Tuning a minibinder against a LysR family regulator

The target is a DNA-binding transcriptional regulator of the LysR family from Pseudomonadota. Its site mixes exposed strand backbone, nonpolar side chains and charges of both signs, so a 74-residue minibinder must cover greasy surface while satisfying the polar groups beside it.

Target sequence: MVDRLQDMRLFRLVVQTGSLSTAGRQMGLSPAAMSGRLKAMEDFYGLRLLKRNTRSLSPTAEGQLLFENARKILEEVDTLDSIIKNGHSDVLGTIGLTCPTDLGRQWISQLVDSFISENPHIVIRLFLTDRVLDFVESGSDIAIRFGDLPDSSLIARSLGVDRHIVCCSPQYLQQHGAPRTPEDLQHHNCLVHLSADFTLDRWKFMDKGVPTTIQVKGNRMANDGFTLRQWGVQGLGIIWKSVWEVADDLHAKRLIPLLEDYQCPSTGFHLLTEGGKKLPSRVKTFVEYAVQYFKNLDTPSRYLLPSP

Starting binder: MQEKYKFQIFELLPGEEVTEEVLEKYIDAANYFGSGSAIKFDEENLKDAKPFTYKGEEYLYLKDGNYLHIFKKK

Backbone model:
Amino acid sequence: MVDRLQDMRLFRLVVQTGSLSTAGRQMGLSPAAMSGRLKAMEDFYGLRLLKRNTRSLSPTAEGQLLFENARKILEEVDTLDSIIKNGHSDVLGTIGLTCPTDLGRQWISQLVDSFISENPHIVIRLFLTDRVLDFVESGSDIAIRFGDLPDSSLIARSLGVDRHIVCCSPQYLQQHGAPRTPEDLQHHNCLVHLSADFTLDRWKFMDKGVPTTIQVKGNRMANDGFTLRQWGVQGLGIIWKSVWEVADDLHAKRLIPLLEDYQCPSTGFHLLTEGGKKLPSRVKTFVEYAVQYFKNLDTPSRYLLPSP
Amino acid sequence: MQEKYKFQIFELLPGEEVTEEVLEKYIDAANYFGSGSAIKFDEENLKDAKPFTYKGEEYLYLKDGNYLHIFKKK
Repeated sequence: MVDRLQDMRLFRLVVQTGSLSTAGRQMGLSPAAMSGRLKAMEDFYGLRLLKRNTRSLSPTAEGQLLFENARKILEEVDTLDSIIKNGHSDVLGTIGLTCPTDLGRQWISQLVDSFISENPHIVIRLFLTDRVLDFVESGSDIAIRFGDLPDSSLIARSLGVDRHIVCCSPQYLQQHGAPRTPEDLQHHNCLVHLSADFTLDRWKFMDKGVPTTIQVKGNRMANDGFTLRQWGVQGLGIIWKSVWEVADDLHAKRLIPLLEDYQCPSTGFHLLTEGGKKLPSRVKTFVEYAVQYFKNLDTPSRYLLPSP
Repeated sequence: MQEKYKFQIFELLPGEEVTEEVLEKYIDAANYFGSGSAIKFDEENLKDAKPFTYKGEEYLYLKDGNYLHIFKKK
């Protein structure tokens, strides 16, 4: 047995518990023995891997890198052991997955449920955020995204067609009337997405083959797409969101589409993985499952997008 | 051979066919928006894409049902 694998298990456990004594009890080692082995690991790398504040033990930046990568290595060892012991590989380990908040609540949670039912030994860590997270720092294996993606080394795999829809509630429409042209949006209360340092308030349209951009405004902004959709349903303004995020509301007529003669350019609907690396078996399995899942879905796109 | 592309998708108008004139229109629109991902795509996504040169720039395009996919080499 290689001492380095056991050191990785020890380090992982210390980080997970935040306590040498708790980790030591689980490994059958005294706190002094644990401290000695951690010091030996730090001497081997020539780096400090842990730091202590007044309340807890936590990893340094280098320790966090070790923790994330040791987890992946140990998961591959467990996969190997399963192959040897059982003659077959169960899909094992943890998949870090990130996606937009509204998409996550409405669609990705169901995808996760379906995947886990067929892969019961997988753990999914699902991070819902409208921000594009750094894969390395966040520990994510997969991102699912709409829209303009950052220039990066990521590999995109299409999940399906997407379209942004301008819509509002029947109540808003009754009280304020419908815009007839994109320019009319400038006289309406438009609910806009707030990104970190700026507002996403430039809505994009095709007007009889001519591209145009309308800068909209309104009295409400949020960095959370779910909140924006709720305000739209409540009759508080006009929203511009992916069909995947508003499909149920459109079907139920809680939202009605506006400006249907003016197409918005599609931003794409993609699954992203890190390029230049071989994907773990569990991640490849999830990717192929997700691609097939959305292909087989009898979906909101059927209500709003032309059939193939 | 993993090239990066800026990417836009447009829904074709009823009865609109993918001619050079239509391609030029939607490429002009894609450039106007200045958006789309400059990212690598899985080869399966690009396998049926066709080349098109316009105003000295190289593009790929693909029709998928009523949708025109435009890729601009970065």

All structures and binding outcomes here come from computation, not experiment. Each design adds mutations to the baseline, the best binder so far, and because they arrive together, their individual roles can only be inferred.

1. Mutating glutamate 11 to aspartate, phenylalanine 33 to tryptophan and isoleucine 39 to glutamate gives a large predicted loss. Asp11 keeps the salt bridge to target Arg163, and Trp33 keeps the old ring's partners while adding Phe205. Glu39, however, gives up snug contact with target Leu149 and Leu154, where a charge probably fits poorly. Binder Lys4 also loses its hydrogen bond to target Ser152.

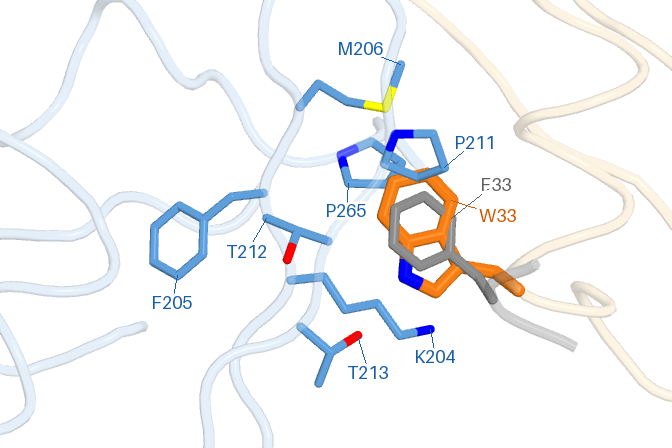
Phenylalanine 33 to tryptophan near target Lys204, Met206, Pro211 and Pro265, with the old side chain gray, the new one orange and target residues blue. Each close-up shows one of several predicted models, with close polar atoms joined by dashes; a bond that most other predictions lack is treated as absent in the text.

2. With glycine 36 to aspartate, serine 37 to glycine and lysine 40 to arginine, predicted affinity is higher. Arg40 preserves the backbone pairing with target Ala156, and binder Asp42 gains a salt bridge to target Arg157. That may outweigh placing Asp36 near the like charge of target Asp148 and losing the serine's hydrogen bond to target Leu149. This becomes the baseline.

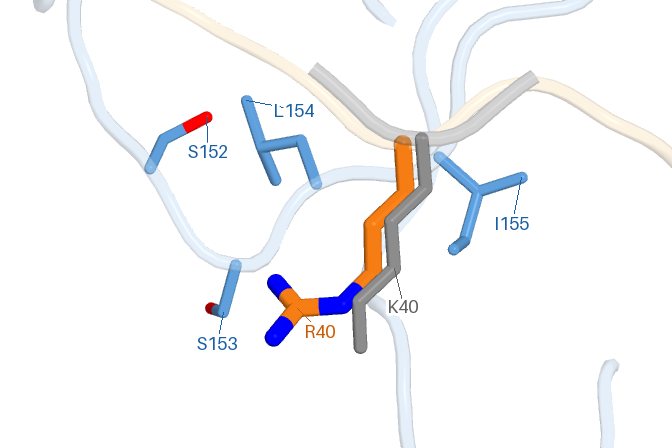
Lysine 40 to arginine beside target Ser153, Leu154 and Ile155.

3. Changing alanine 38 to glutamate, glutamate 44 to leucine and tyrosine 67 to methionine is computed to be strongly unfavorable. Leu44 lets go of target Arg157, and Met67 only grazes target Val161, where tyrosine covered both it and Ser266. Glu38 also brings negative charge near target Asp151, a possible further cost.

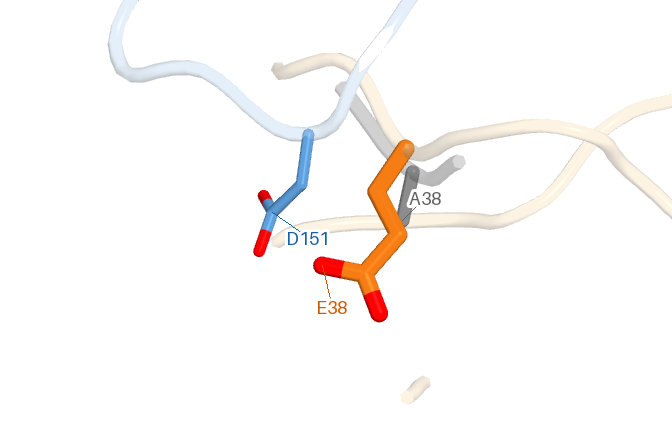
Alanine 38 to glutamate near target Asp151.

4. Glutamate 11 to glutamine, isoleucine 39 to tyrosine and arginine 40 to leucine together lower predicted affinity. Neutral Gln11 trades the salt bridge with target Arg163 for contacts with Leu304 through Pro306. Tyr39 hydrogen-bonds to target Leu149 but leaves Leu154 and Ala156. Leu40 maintains the strand pairing, making the other mutations likelier causes.

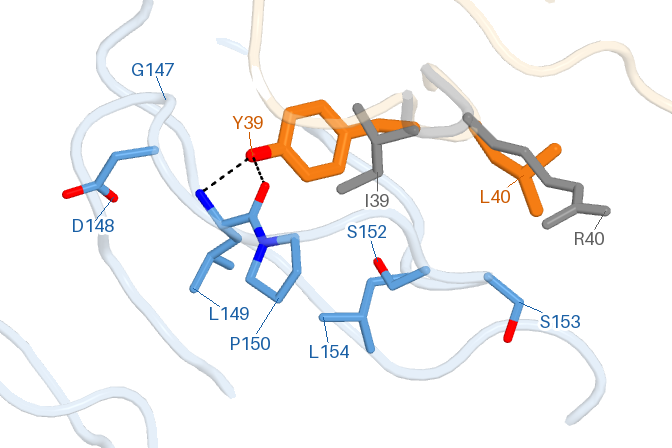
Isoleucine 39 to tyrosine and arginine 40 to leucine near target Leu149, Ser153 and Leu154.

5. The combination of tyrosine 32 to methionine, phenylalanine 33 to glutamine and phenylalanine 41 to lysine is predicted to be highly deleterious. The binder cannot be placed reliably, so the new contacts are unknown. The first two rings lay against the target patch around Pro211, and the third against Ala156 and His270. Removing them plausibly strips away too much nonpolar surface.

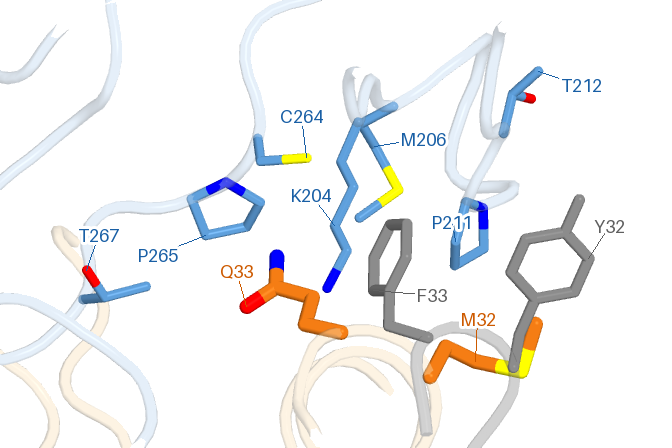
Tyrosine 32 to methionine and phenylalanine 33 to glutamine near target Met206, Pro211, Thr212 and Pro265.

6. Predicted affinity falls sharply with glutamine 8 to alanine, leucine 12 to histidine and phenylalanine 41 to leucine. Ala8 cannot make glutamine's hydrogen bond to the backbone of target Ser266. Leu41 is still hydrophobic but no longer reaches target His270, suggesting that the ring's size matters. His12 merely brushes the target's tail.

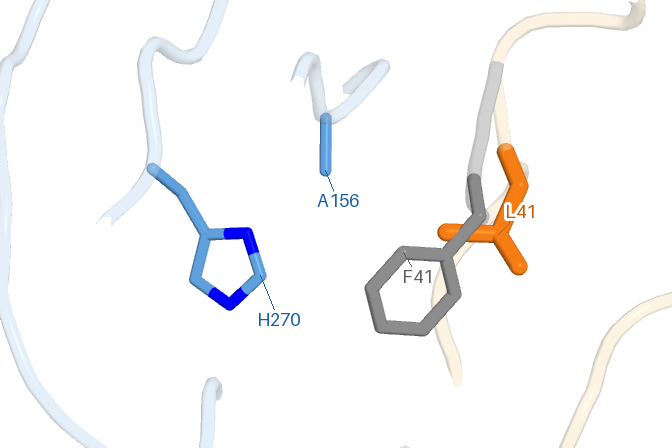
Phenylalanine 41 to leucine beside target Ala156 and His270.

7. Lysine 4 to arginine, alanine 38 to valine and tyrosine 67 to leucine bring a large predicted loss. No dependable binding geometry emerges, so contacts cannot explain the result. Previously, binder Lys4 hydrogen-bonded to target Ser152, Ala38 skimmed the same loop, and Tyr67 rested on target Val161 and Ser266.

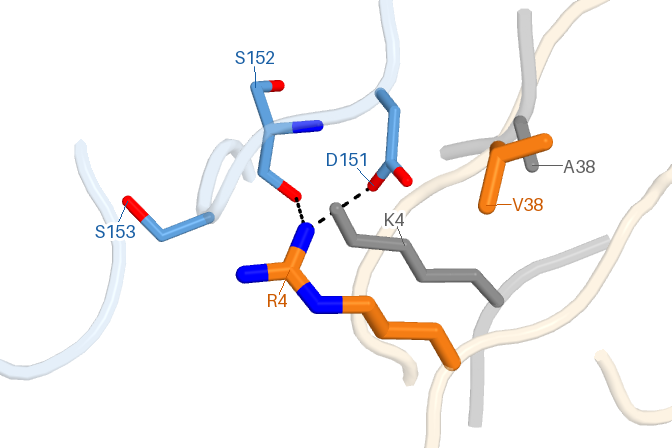
Alanine 38 to valine and lysine 4 to arginine near target Asp151, Ser152 and Ser153.

8. A design with tyrosine 32 to phenylalanine, phenylalanine 33 to isoleucine and asparagine 66 to glutamine is computed to be unfavorable. In the binder's first helix, Phe32 loses target Thr212, while Ile33 holds target Pro211 but drops Lys204, Met206 and Pro265. The smaller, branched side chain apparently cannot span this patch. Position 66 makes no lasting contact either way.

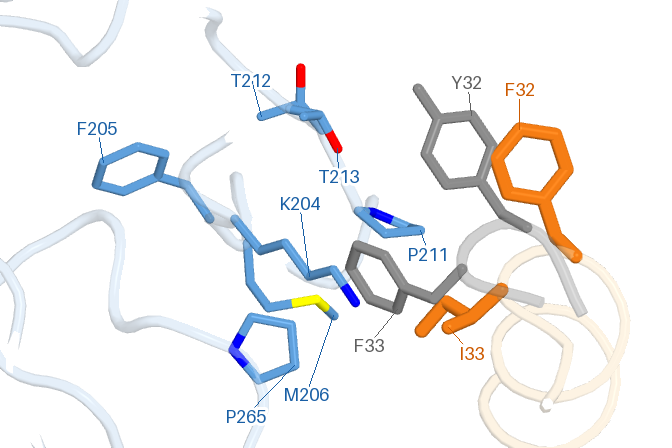
Phenylalanine 33 to isoleucine and tyrosine 32 to phenylalanine near target Lys204, Met206, Pro211 and Pro265.

9. Mutating phenylalanine 7 to leucine and isoleucine 39 to valine yields a predicted gain. Both strand residues shrink and touch less: Leu7 only skims target Gly268 and His270, and Val39 retains just Leu149. Binder Gly37, though, gains a backbone hydrogen bond with target Leu149, so less bulk may let its loop settle closer. Both mutations join the baseline.

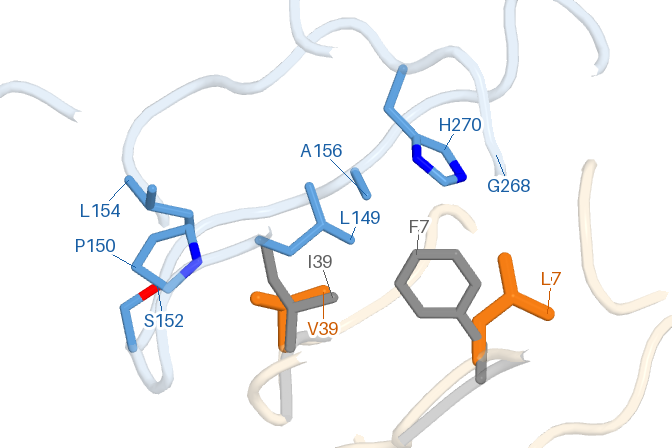
Isoleucine 39 to valine and phenylalanine 7 to leucine near target Leu149, Leu154, Gly268 and His270.

10. With tyrosine 32 to phenylalanine, alanine 38 to arginine and aspartate 42 to phenylalanine, predicted affinity is lower. Existing contacts survive, including backbone bonds from positions 38 and 42 to target Ser152 and Ala156, and Phe42 covers more of the target strand. The contacts give no clear explanation, although removing an acid beside target Arg157 may be costly.

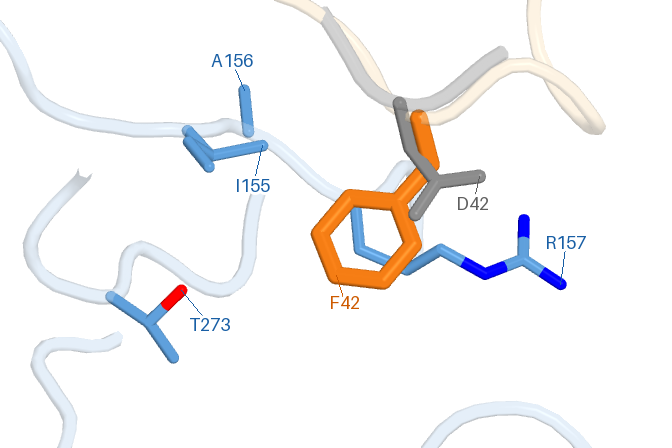
Aspartate 42 to phenylalanine beside target Ile155, Ala156 and Arg157.

11. Lysine 4 to phenylalanine, leucine 7 to alanine and glycine 37 to glutamine are predicted to be strongly deleterious together. Phe4 forfeits a salt bridge to target Asp151 and the hydrogen bond to Ser152, and Ala7 has no steady contact. Backbone bonds from binder positions 37, 38 and 40 to target Leu149, Ser152 and Leu154 disappear, perhaps because the loop's fit relies on glycine's flexibility.

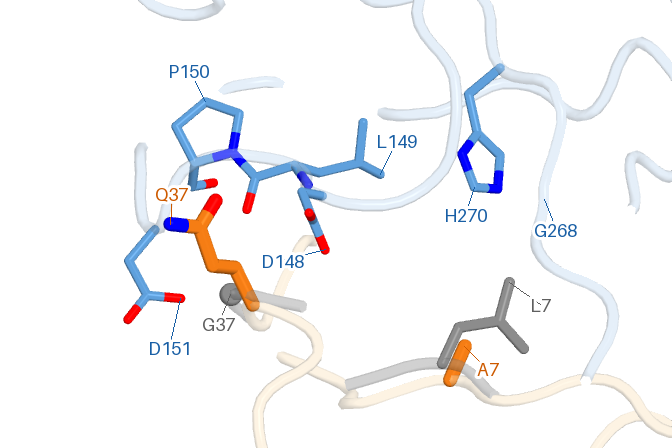
Glycine 37 to glutamine and leucine 7 to alanine near target Leu149, Pro150, Gly268 and His270.

12. Changing lysine 6 to glutamine and serine 35 to asparagine is predicted to be about neutral. Position 6 never engages the target steadily, and Ser35 had only a glancing contact with target Lys204, so there is probably little to lose. The baseline stays.

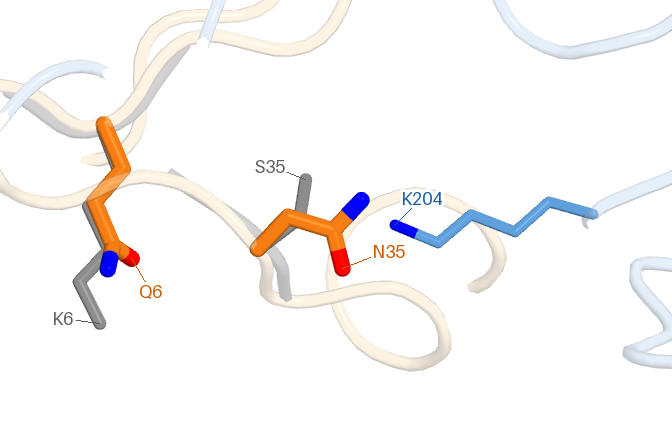
Serine 35 to asparagine and lysine 6 to glutamine, with target Lys204.

13. Lysine 4 to aspartate with phenylalanine 33 to leucine gives much lower predicted affinity. Asp4 hydrogen-bonds to target Ser152, but the reversed charge ends the salt bridge with Asp151. Leu33 loses target Met206, as do binder Tyr26 and Ala29, suggesting that the helix as a whole loosens.

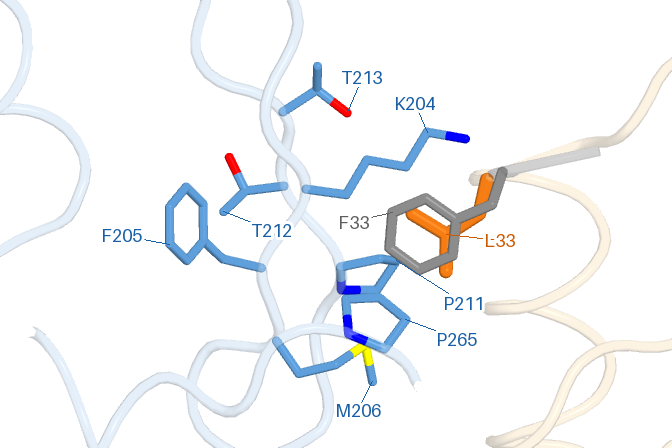
Phenylalanine 33 to leucine near target Lys204, Met206, Pro211 and Pro265.

14. Mutating glutamate 43 to proline, asparagine 45 to aspartate and glycine 65 to glutamate is computed to be favorable. In the binder's second helix, Asp45 keeps the hydrogen bond to target Ser158 and adds a salt bridge to Arg157, the likeliest source of the gain. Pro43 makes no steady contact, and Glu65 only grazes target Arg302. These mutations are kept.

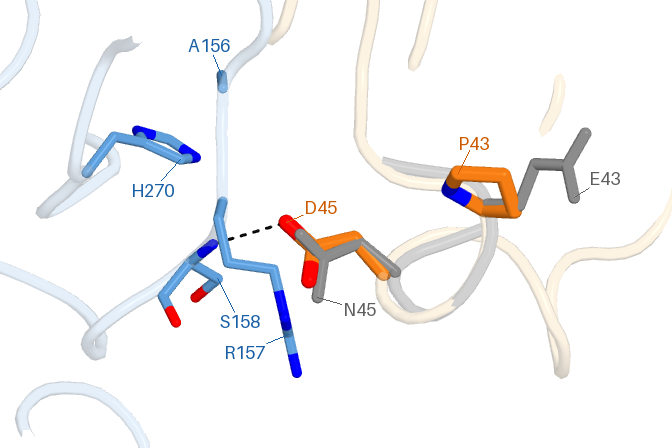
Asparagine 45 to aspartate and glutamate 43 to proline near target Arg157 and Ser158.

Design 14, which also carries the mutations of designs 2 and 9, is the best overall, with a confidently modelled interface and far higher predicted affinity than the start.

Final binder: MQEKYKLQIFELLPGEEVTEEVLEKYIDAANYFGSDGAVRFDPEDLKDAKPFTYKGEEYLYLKDENYLHIFKKK

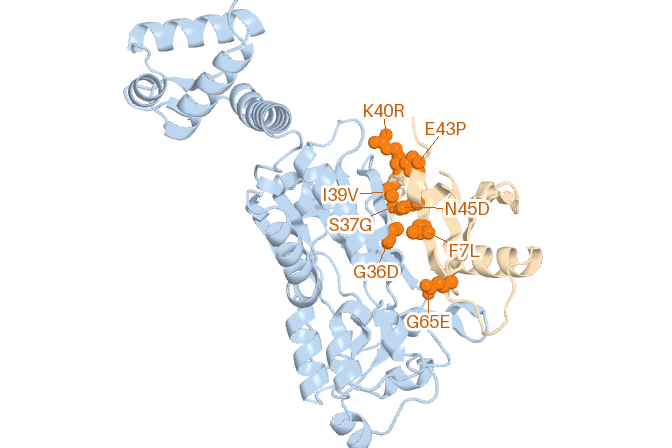
The final complex, with the target pale blue, the binder pale orange and side chains that differ from the start as orange spheres.

Against this target, the predictions favor backbone pairing from binder positions 37 to 42 along target Leu149 through Ala156, with glycine at 37, alanine at 38 and a compact nonpolar residue at 39. They favor aromatic cover: binder Phe33 and Tyr32 on the target's Met206 and Pro211 patch, Phe41 at His270, and Tyr67 at Val161. Binder Gln8 and Ile9 hold the backbone of target Ser266. Charges are best matched, with binder Lys4 facing target Asp151, Glu11 facing Arg163, and acids at 42, 44 and 45 around Arg157.

The predictions argue against charge or bulk at 39, shrinking position 7 beyond leucine, and removing those acids. Every design replacing binder Lys4, Phe33, Ala38, Phe41 or Tyr67 shows a predicted loss, though always alongside other mutations.